User: The target is a DUF3010 domain-containing protein from Gammaproteobacteria.

Target sequence: MRKICGIELKGHEAILTVLEKQNDDSFAVKAIDKKKIALKDSENRECIKEFKKEINDFFDTNDISKVCIKKRSKKGDFAGGADTFKMEAIIQDSDVEDVILISPQAISLYQKKNDADVPCELNKYQHDAYLTALTGAKK

Starting minibinder, 67 residues: HPNFTPEEREARDEMTDEFMDFVIGILDKIEAEIKKIKSKKERKAAEEMLEMLTSISMIILEILESQ

This is the structural model for those sequences.
Amino acid sequence: MRKICGIELKGHEAILTVLEKQNDDSFAVKAIDKKKIALKDSENRECIKEFKKEINDFFDTNDISKVCIKKRSKKGDFAGGADTFKMEAIIQDSDVEDVILISPQAISLYQKKNDADVPCELNKYQHDAYLTALTGAKK
Amino acid sequence: HPNFTPEEREARDEMTDEFMDFVIGILDKIEAEIKKIKSKKERKAAEEMLEMLTSISMIILEILESQ
């Protein structure tokens, strides 16, 4: 019943993974139909409403109780684009029980300690979202 | 979020990120040197030490992010 959604926000898209805790306390990737949800035009109110509805429908359909979003810098050469922070705010305003931000540094340290392999059924563009979910699962 | 202004929190977050990026870079360099060790016994011992350093680094990050 406890499913965790890992999210990487890039450009105009939320990249998604879903993990389910197993009886041995490991996490398995759950198959999902939508691996990306896009904010088509962040300056259009109807597009904002559509993104919010799609994200919440996804969380409801997949029984998500915890969302882990990869944190992005607000400044510097690697700063997230403006649309990524709009998507982040919309997701933080969801009804999901727990929504947390996970720093890239926490993800890096988690991977170094656990040497976590990314399951082959995930697309390469989902790898950071997956690691984000694994890192946040212990929190 | 304690008694910091948004500007103070942003500055603190930047310092935390920079420090932890530096720490992670050091762990990367140590890992690279460990891979050059030919003795399997010595390499395994060094890998265990690196795991402890990584765990310490995770605790430090948790402390810094909880401030």
């Amino acid at each position: 019943m406890r499913k965790i959604c890992g999210i990487e926000l890039k450009g105009h898209e939320a990249i998604l993974t879903v993990l389910e805790k197993q009886n041995d306390d490991s996490f398995a990737v759950k198959a999902i139909d939508k691996k990306k949800i896009a904010l088509k035009d962040s300056e259009n109110r109807e597009c904002i409403k559509e993104f919010k509805k799609e994200i919440n429908d996804f969380f409801d359909t997949n029984d998500i109780s915890k969302v882990c979003i990869k944190k992005r810098s607000k400044k510097g050469d690697f700063a997230g684009g403006a649309d990524t922070f709009k998507m982040e705010a919309i997701i933080q305003d969801s009804d999901v029980e727990d929504v947390i931000l996970i720093s890239p540094q926490a993800i890096s340290l988690y991977q170094k300690k656990n040497d976590a392999d990314v399951p082959c059924e995930l697309n390469k563009y989902q790898h950071d979202a997956y690691l984000t979910a694994l890192t946040g699962a212990k929190k | 979020h304690p008694n910091f202004t948004p500007e103070e929190r942003e500055a603190r977050d930047e310092m935390t990120d920079e420090f932890m990026d530096f720490v992670i870079g050091i762990l990367d360099k140590i890992e690279a040197e460990i891979k050059k060790i030919k003795s399997k016994k010595e390499r395994k011992a060094a890998e265990e030490m690196l795991e402890m350093l990584t765990s310490i680094s995770m605790i430090i990050l948790e402390i810094l992010e909880s401030q």

Where does the binder sit?

Model: Its two helices lie against a target helix that presents Q105, A106, L109, K112 and K113, with the target's loop residues K71, K75 and S103 nearby. The site combines a small hydrophobic patch with polar groups and positively charged lysines. All structures and binding effects here are computed predictions, and experiments might show otherwise.

User: What happens with D21Y and E31N in the binder?

Model: This variant is predicted to bind far more weakly than the start. On binder helix 1, D21 hydrogen-bonds to target Q105 and E31 forms a salt bridge with target K112. A bulky ring and a lost charge could disturb both, but the variant cannot be placed reliably, so its contacts are unknown.

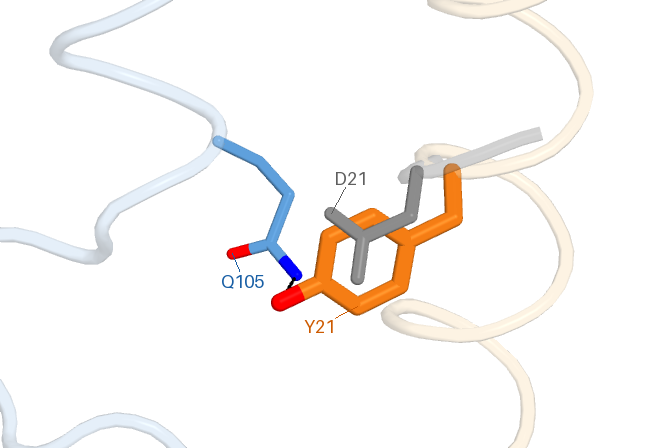
D21Y beside target Q105, with the old side chain gray, the new one orange and target residues blue. In every panel, a dashed line is a polar contact in that particular model; the text follows the consensus of the predictions, so the two can differ.

User: And L61F?

Model: It comes out behind the start in the prediction. Binder L61, on helix 2, rests against target Q105, A106 and L109. Phenylalanine keeps these and reaches target S103, but binder S57 loses target L109, and binder D13 loses its salt bridge to target K71. The larger ring may shift the binder.

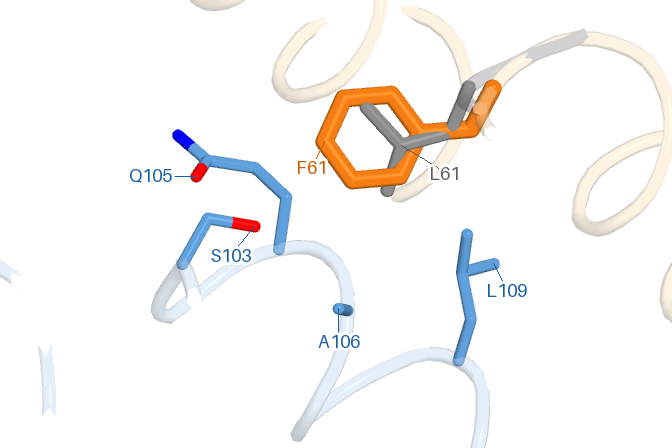
L61F among target S103, Q105, A106 and L109.

User: What about E10K, D21T and E31D?

Model: The variant is expected to be a much weaker binder than the start. The original helix 1 residues pair with target K75, Q105 and K112, respectively, and no dependable binding arrangement emerges after the edits. Lysine may repel K75, and the shorter aspartate may miss K112, but the three effects cannot be separated.

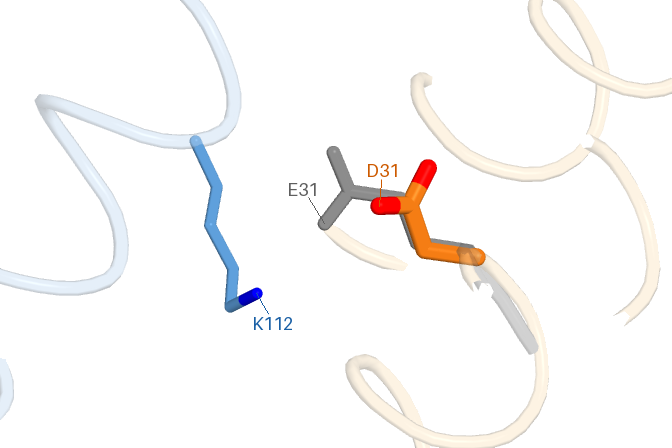
E31D near target K112, with the variant laid onto the earlier design's pose.

User: How do E14D, I24V and S55Y fare?

Model: They fall far behind the start in the prediction. Originally, binder E14 grazes target K75, I24 sits against target Q105 and L109, and S55 hydrogen-bonds to target K113. Valine offers less packing surface and tyrosine needs much more room than serine. Either could matter, though the variant's placement is too uncertain to tell.

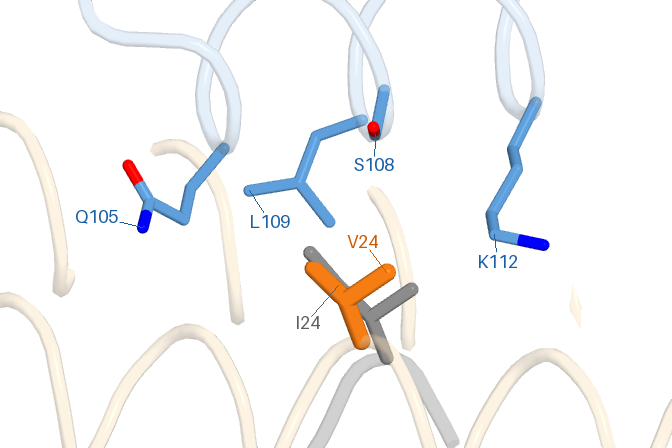
I24V with target Q105, S108, L109 and K112.

User: What does T54I do?

Model: It is predicted to bind more tightly, and becomes the running best. On binder helix 2, both threonine and isoleucine lie against target K112 and K113. Lysine has a long hydrocarbon stem beneath its charged tip, so a larger, nonpolar side chain probably suits that surface better. T54I is carried forward.

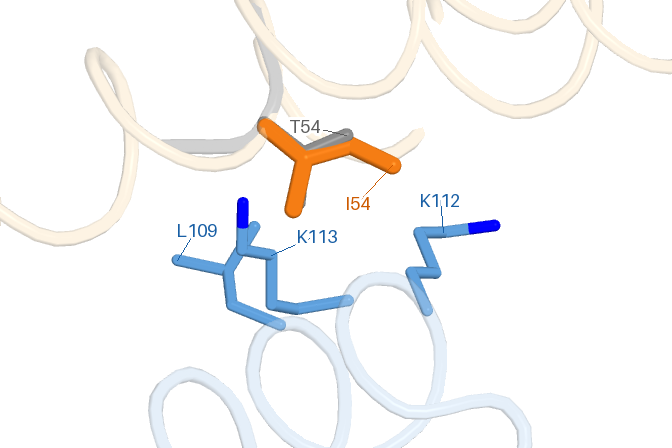
T54I beside target L109, K112 and K113.

User: And adding L27E?

Model: Predicted binding is far weaker than for the running best. Binder L27, on helix 1, leans on target K112, whereas the glutamate variant has no reliable placement. An acid beside a lysine sounds attractive, but this position probably needs nonpolar contact, and the binder's D28 and E31 already supply negative charge nearby.

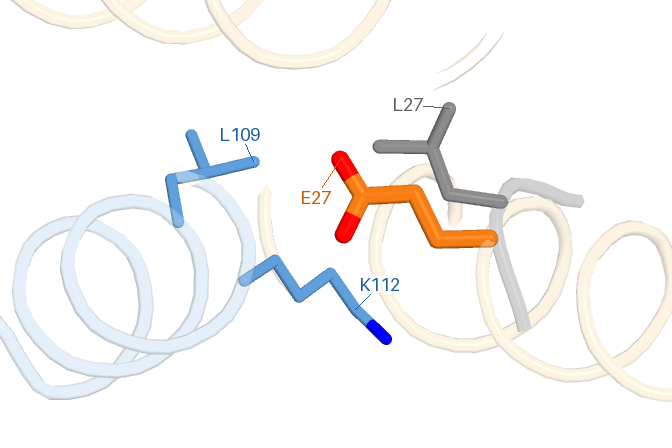
L27E near target L109 and K112, with the variant laid onto the earlier design's pose.

User: What about M20L?

Model: It comes out about level in the prediction, so the running best keeps methionine. Both side chains reach from binder helix 1 to target Q105, suggesting that either of these similarly sized hydrophobic residues can serve.

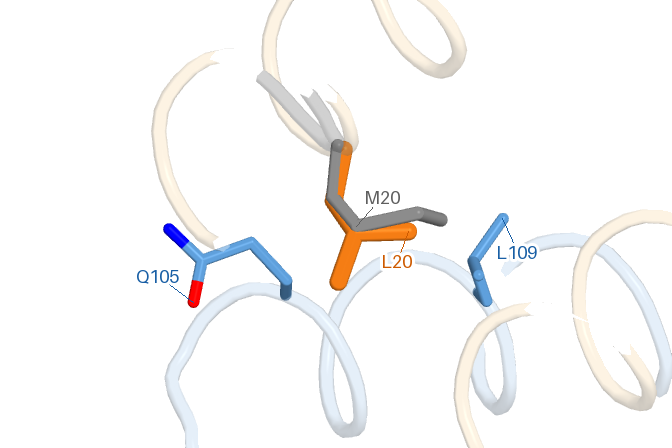
M20L beside target Q105 and L109.

User: What follows from E10Q, D13M and E65L?

Model: A much weaker binder is expected. In the running best, E10 only brushes target K75, D13 forms a salt bridge with target K71, and E65 hydrogen-bonds to target S103. The variant's contacts cannot be established. Removing these acids plausibly costs both specific pairings and general attraction to a lysine-rich site.

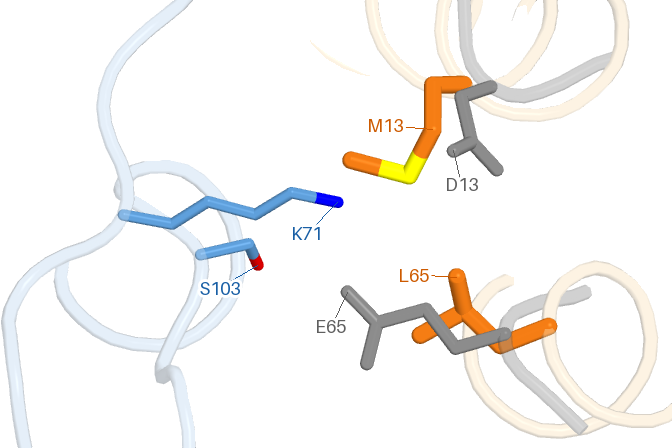
E65L and D13M with target S103 and K71, with the variant laid onto the earlier design's pose.

User: How does L61V compare?

Model: It is predicted to bind more weakly than the running best. Valine still meets target A106 and L109 but loses Q105, and new packing between binder D21 and that glutamine apparently does not compensate. With phenylalanine also behind, leucine's intermediate size seems to fit this spot.

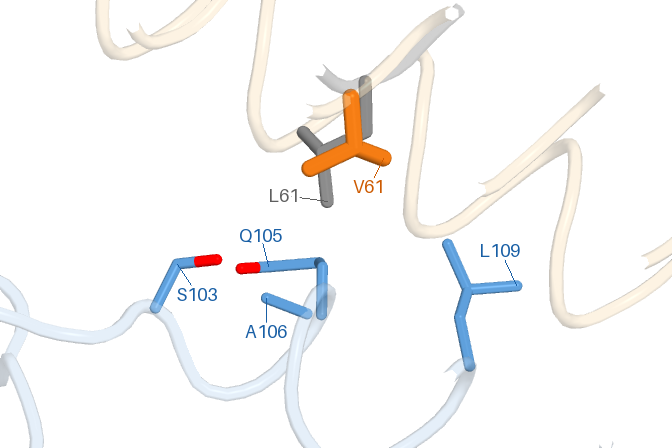
L61V among target S103, Q105, A106 and L109.

User: And D28E?

Model: The prediction puts it behind the running best. On binder helix 1, glutamate preserves the salt bridge to target K112 and adds packing against it. However, binder L27 loses its contact with that lysine, and binder E31 loses its salt bridge. The longer acid may draw K112 away from its other partners.

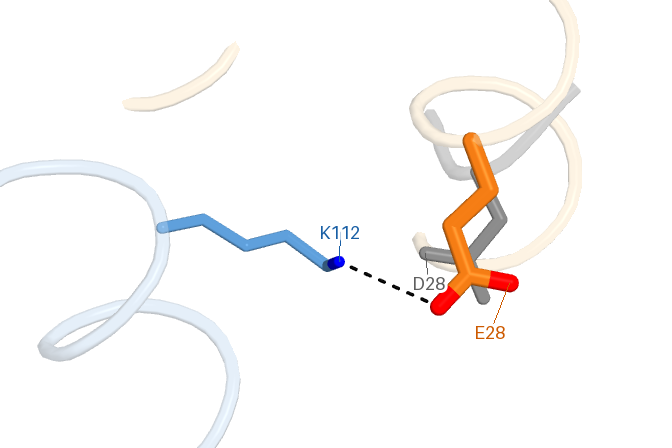
D28E beside target K112.

User: What about E14D, D28H and E65D?

Model: This variant is expected to be a weaker binder. Binder position 14 goes from a glancing contact to a salt bridge with target K75. Meanwhile, histidine gives up the bridge to target K112, and the shortened acid at 65 loses its hydrogen bond to target S103. The losses seem to outweigh the gain.

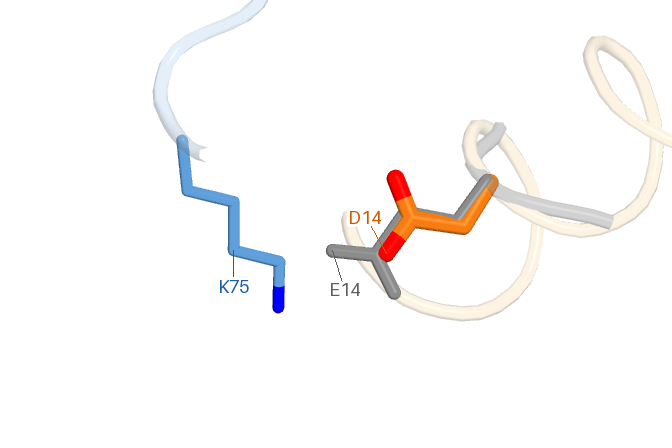
E14D beside target K75.

User: How do R12H and D17A fare?

Model: They come out ahead in the prediction, and both join T54I in the running best. Binder position 12 has no lasting target contact before or after. Further along helix 1, alanine largely gives up D17's contact with target Q105, while binder D21 gains packing there. A smaller neighbor may let D21 settle closer, but neither edit is tested alone.

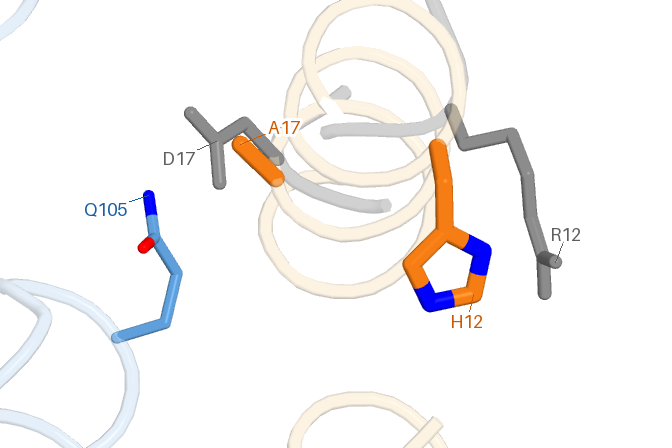
D17A and R12H with target Q105.

User: And E14Q, I24V and D28G?

Model: Together they are predicted to bind more weakly. In the current running best, E14 and D28 form salt bridges with target K75 and K112. Both disappear, leaving glutamine grazing target S73 and glycine scarcely meeting K112. Valine keeps target L109 but trades Q105 for S108. Lost charge pairing is a likely cause, and glycine may also loosen helix 1.

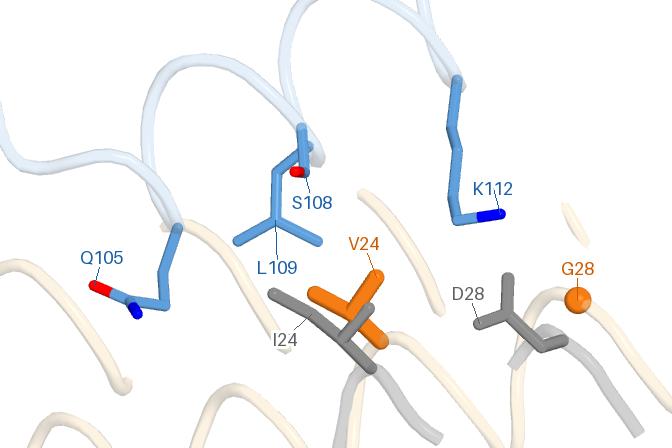
I24V and D28G with target Q105, S108, L109 and K112.

User: What do H1S, M49I and E51S do?

Model: The variant is expected to be a stronger binder, so all three enter the running best. Binder positions 1, in a loop, and 49, on helix 2, have no persistent target contact in either form. Neither does binder E51, but serine there hydrogen-bonds to target K113. That bond may explain the gain, even as binder E14 loses its bridge to target K75, though the other edits could contribute indirectly.

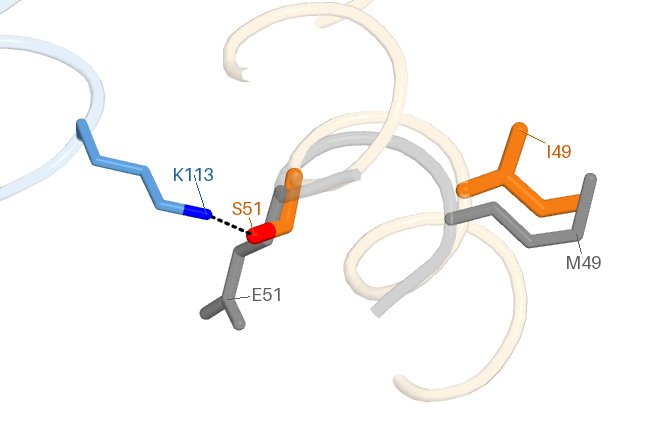
E51S and M49I with target K113.

User: What about E62A?

Model: Predicted binding is essentially unchanged, and the edit is not kept. Binder E62, on helix 2, only skims target K139, and alanine makes no sustained contact. So marginal an interaction apparently contributes little.

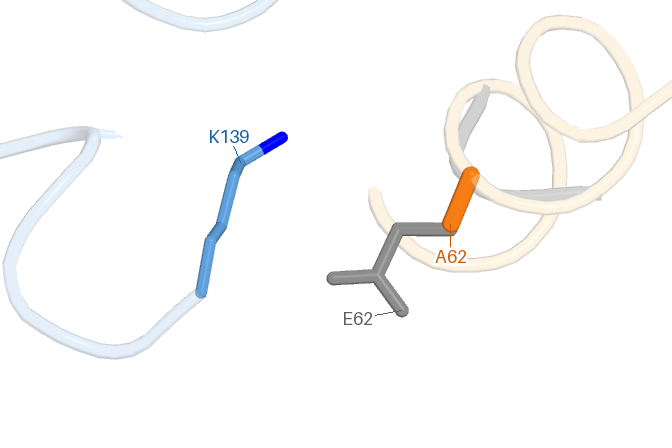
E62A near target K139.

User: And D13E with D21N?

Model: The pair roughly ties with the running best in the prediction and is not carried forward. Binder E13 maintains the salt bridge to target K71, while N21 retains the hydrogen bond and packing with target Q105. This suggests that position 13 tolerates a longer acid, and that 21 needs hydrogen bonding more than charge.

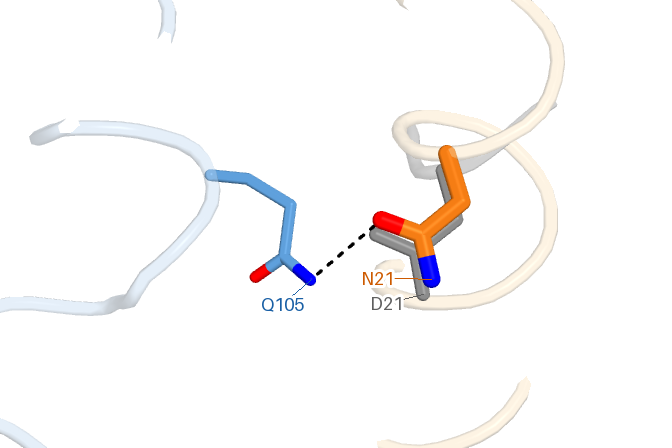
D21N beside target Q105.

User: Which design is best overall?

Model: The one carrying H1S, R12H, D17A, M49I, E51S and T54I. It is predicted to bind far more tightly than the start, and its interface is modelled with confidence.

Final sequence: SPNFTPEEREAHDEMTAEFMDFVIGILDKIEAEIKKIKSKKERKAAEEILSMLISISMIILEILESQ

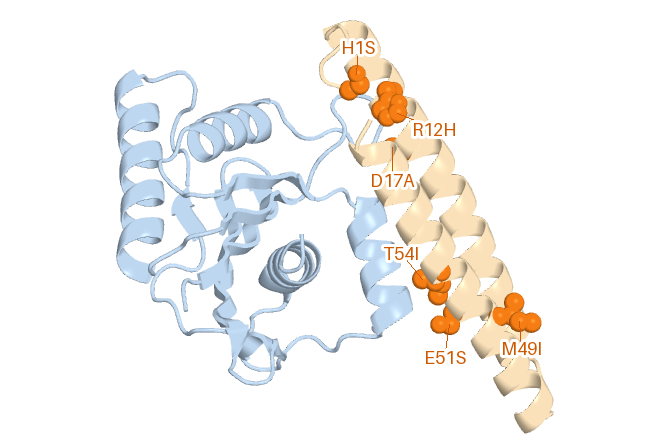
The whole final complex, with the target pale blue, the binder pale orange and side chains that differ from the start as orange spheres.

User: What does this target want from a binder?

Model: The predictions favor a closely fitted hydrophobic center. Binder M20, I24, M58 and L61, helped by S57, cover the patch formed by target Q105, A106 and L109. Position 20 accepts methionine or leucine, while 61 prefers leucine to phenylalanine or valine. Nonpolar side chains are also favored against the lysines, with binder L27 on target K112 and I54 on target K112 and K113.

Around that center, they favor acids and hydrogen-bonding groups with the right reach. Binder D28 and E31 pair with target K112, E10 with target K75, and either acid at 13 with target K71. Aspartate or asparagine at 21 meets target Q105, binder E65 reaches target S103, and serines at 51 and 55 bond to target K113. Alanine at 17 may help too, although most of these preferences rest on combined edits.

The predictions argue against putting an acid at 27, lengthening the one at 28, resizing 61, or removing several polar partners at once. An added contact can still leave a design behind when neighboring residues lose theirs.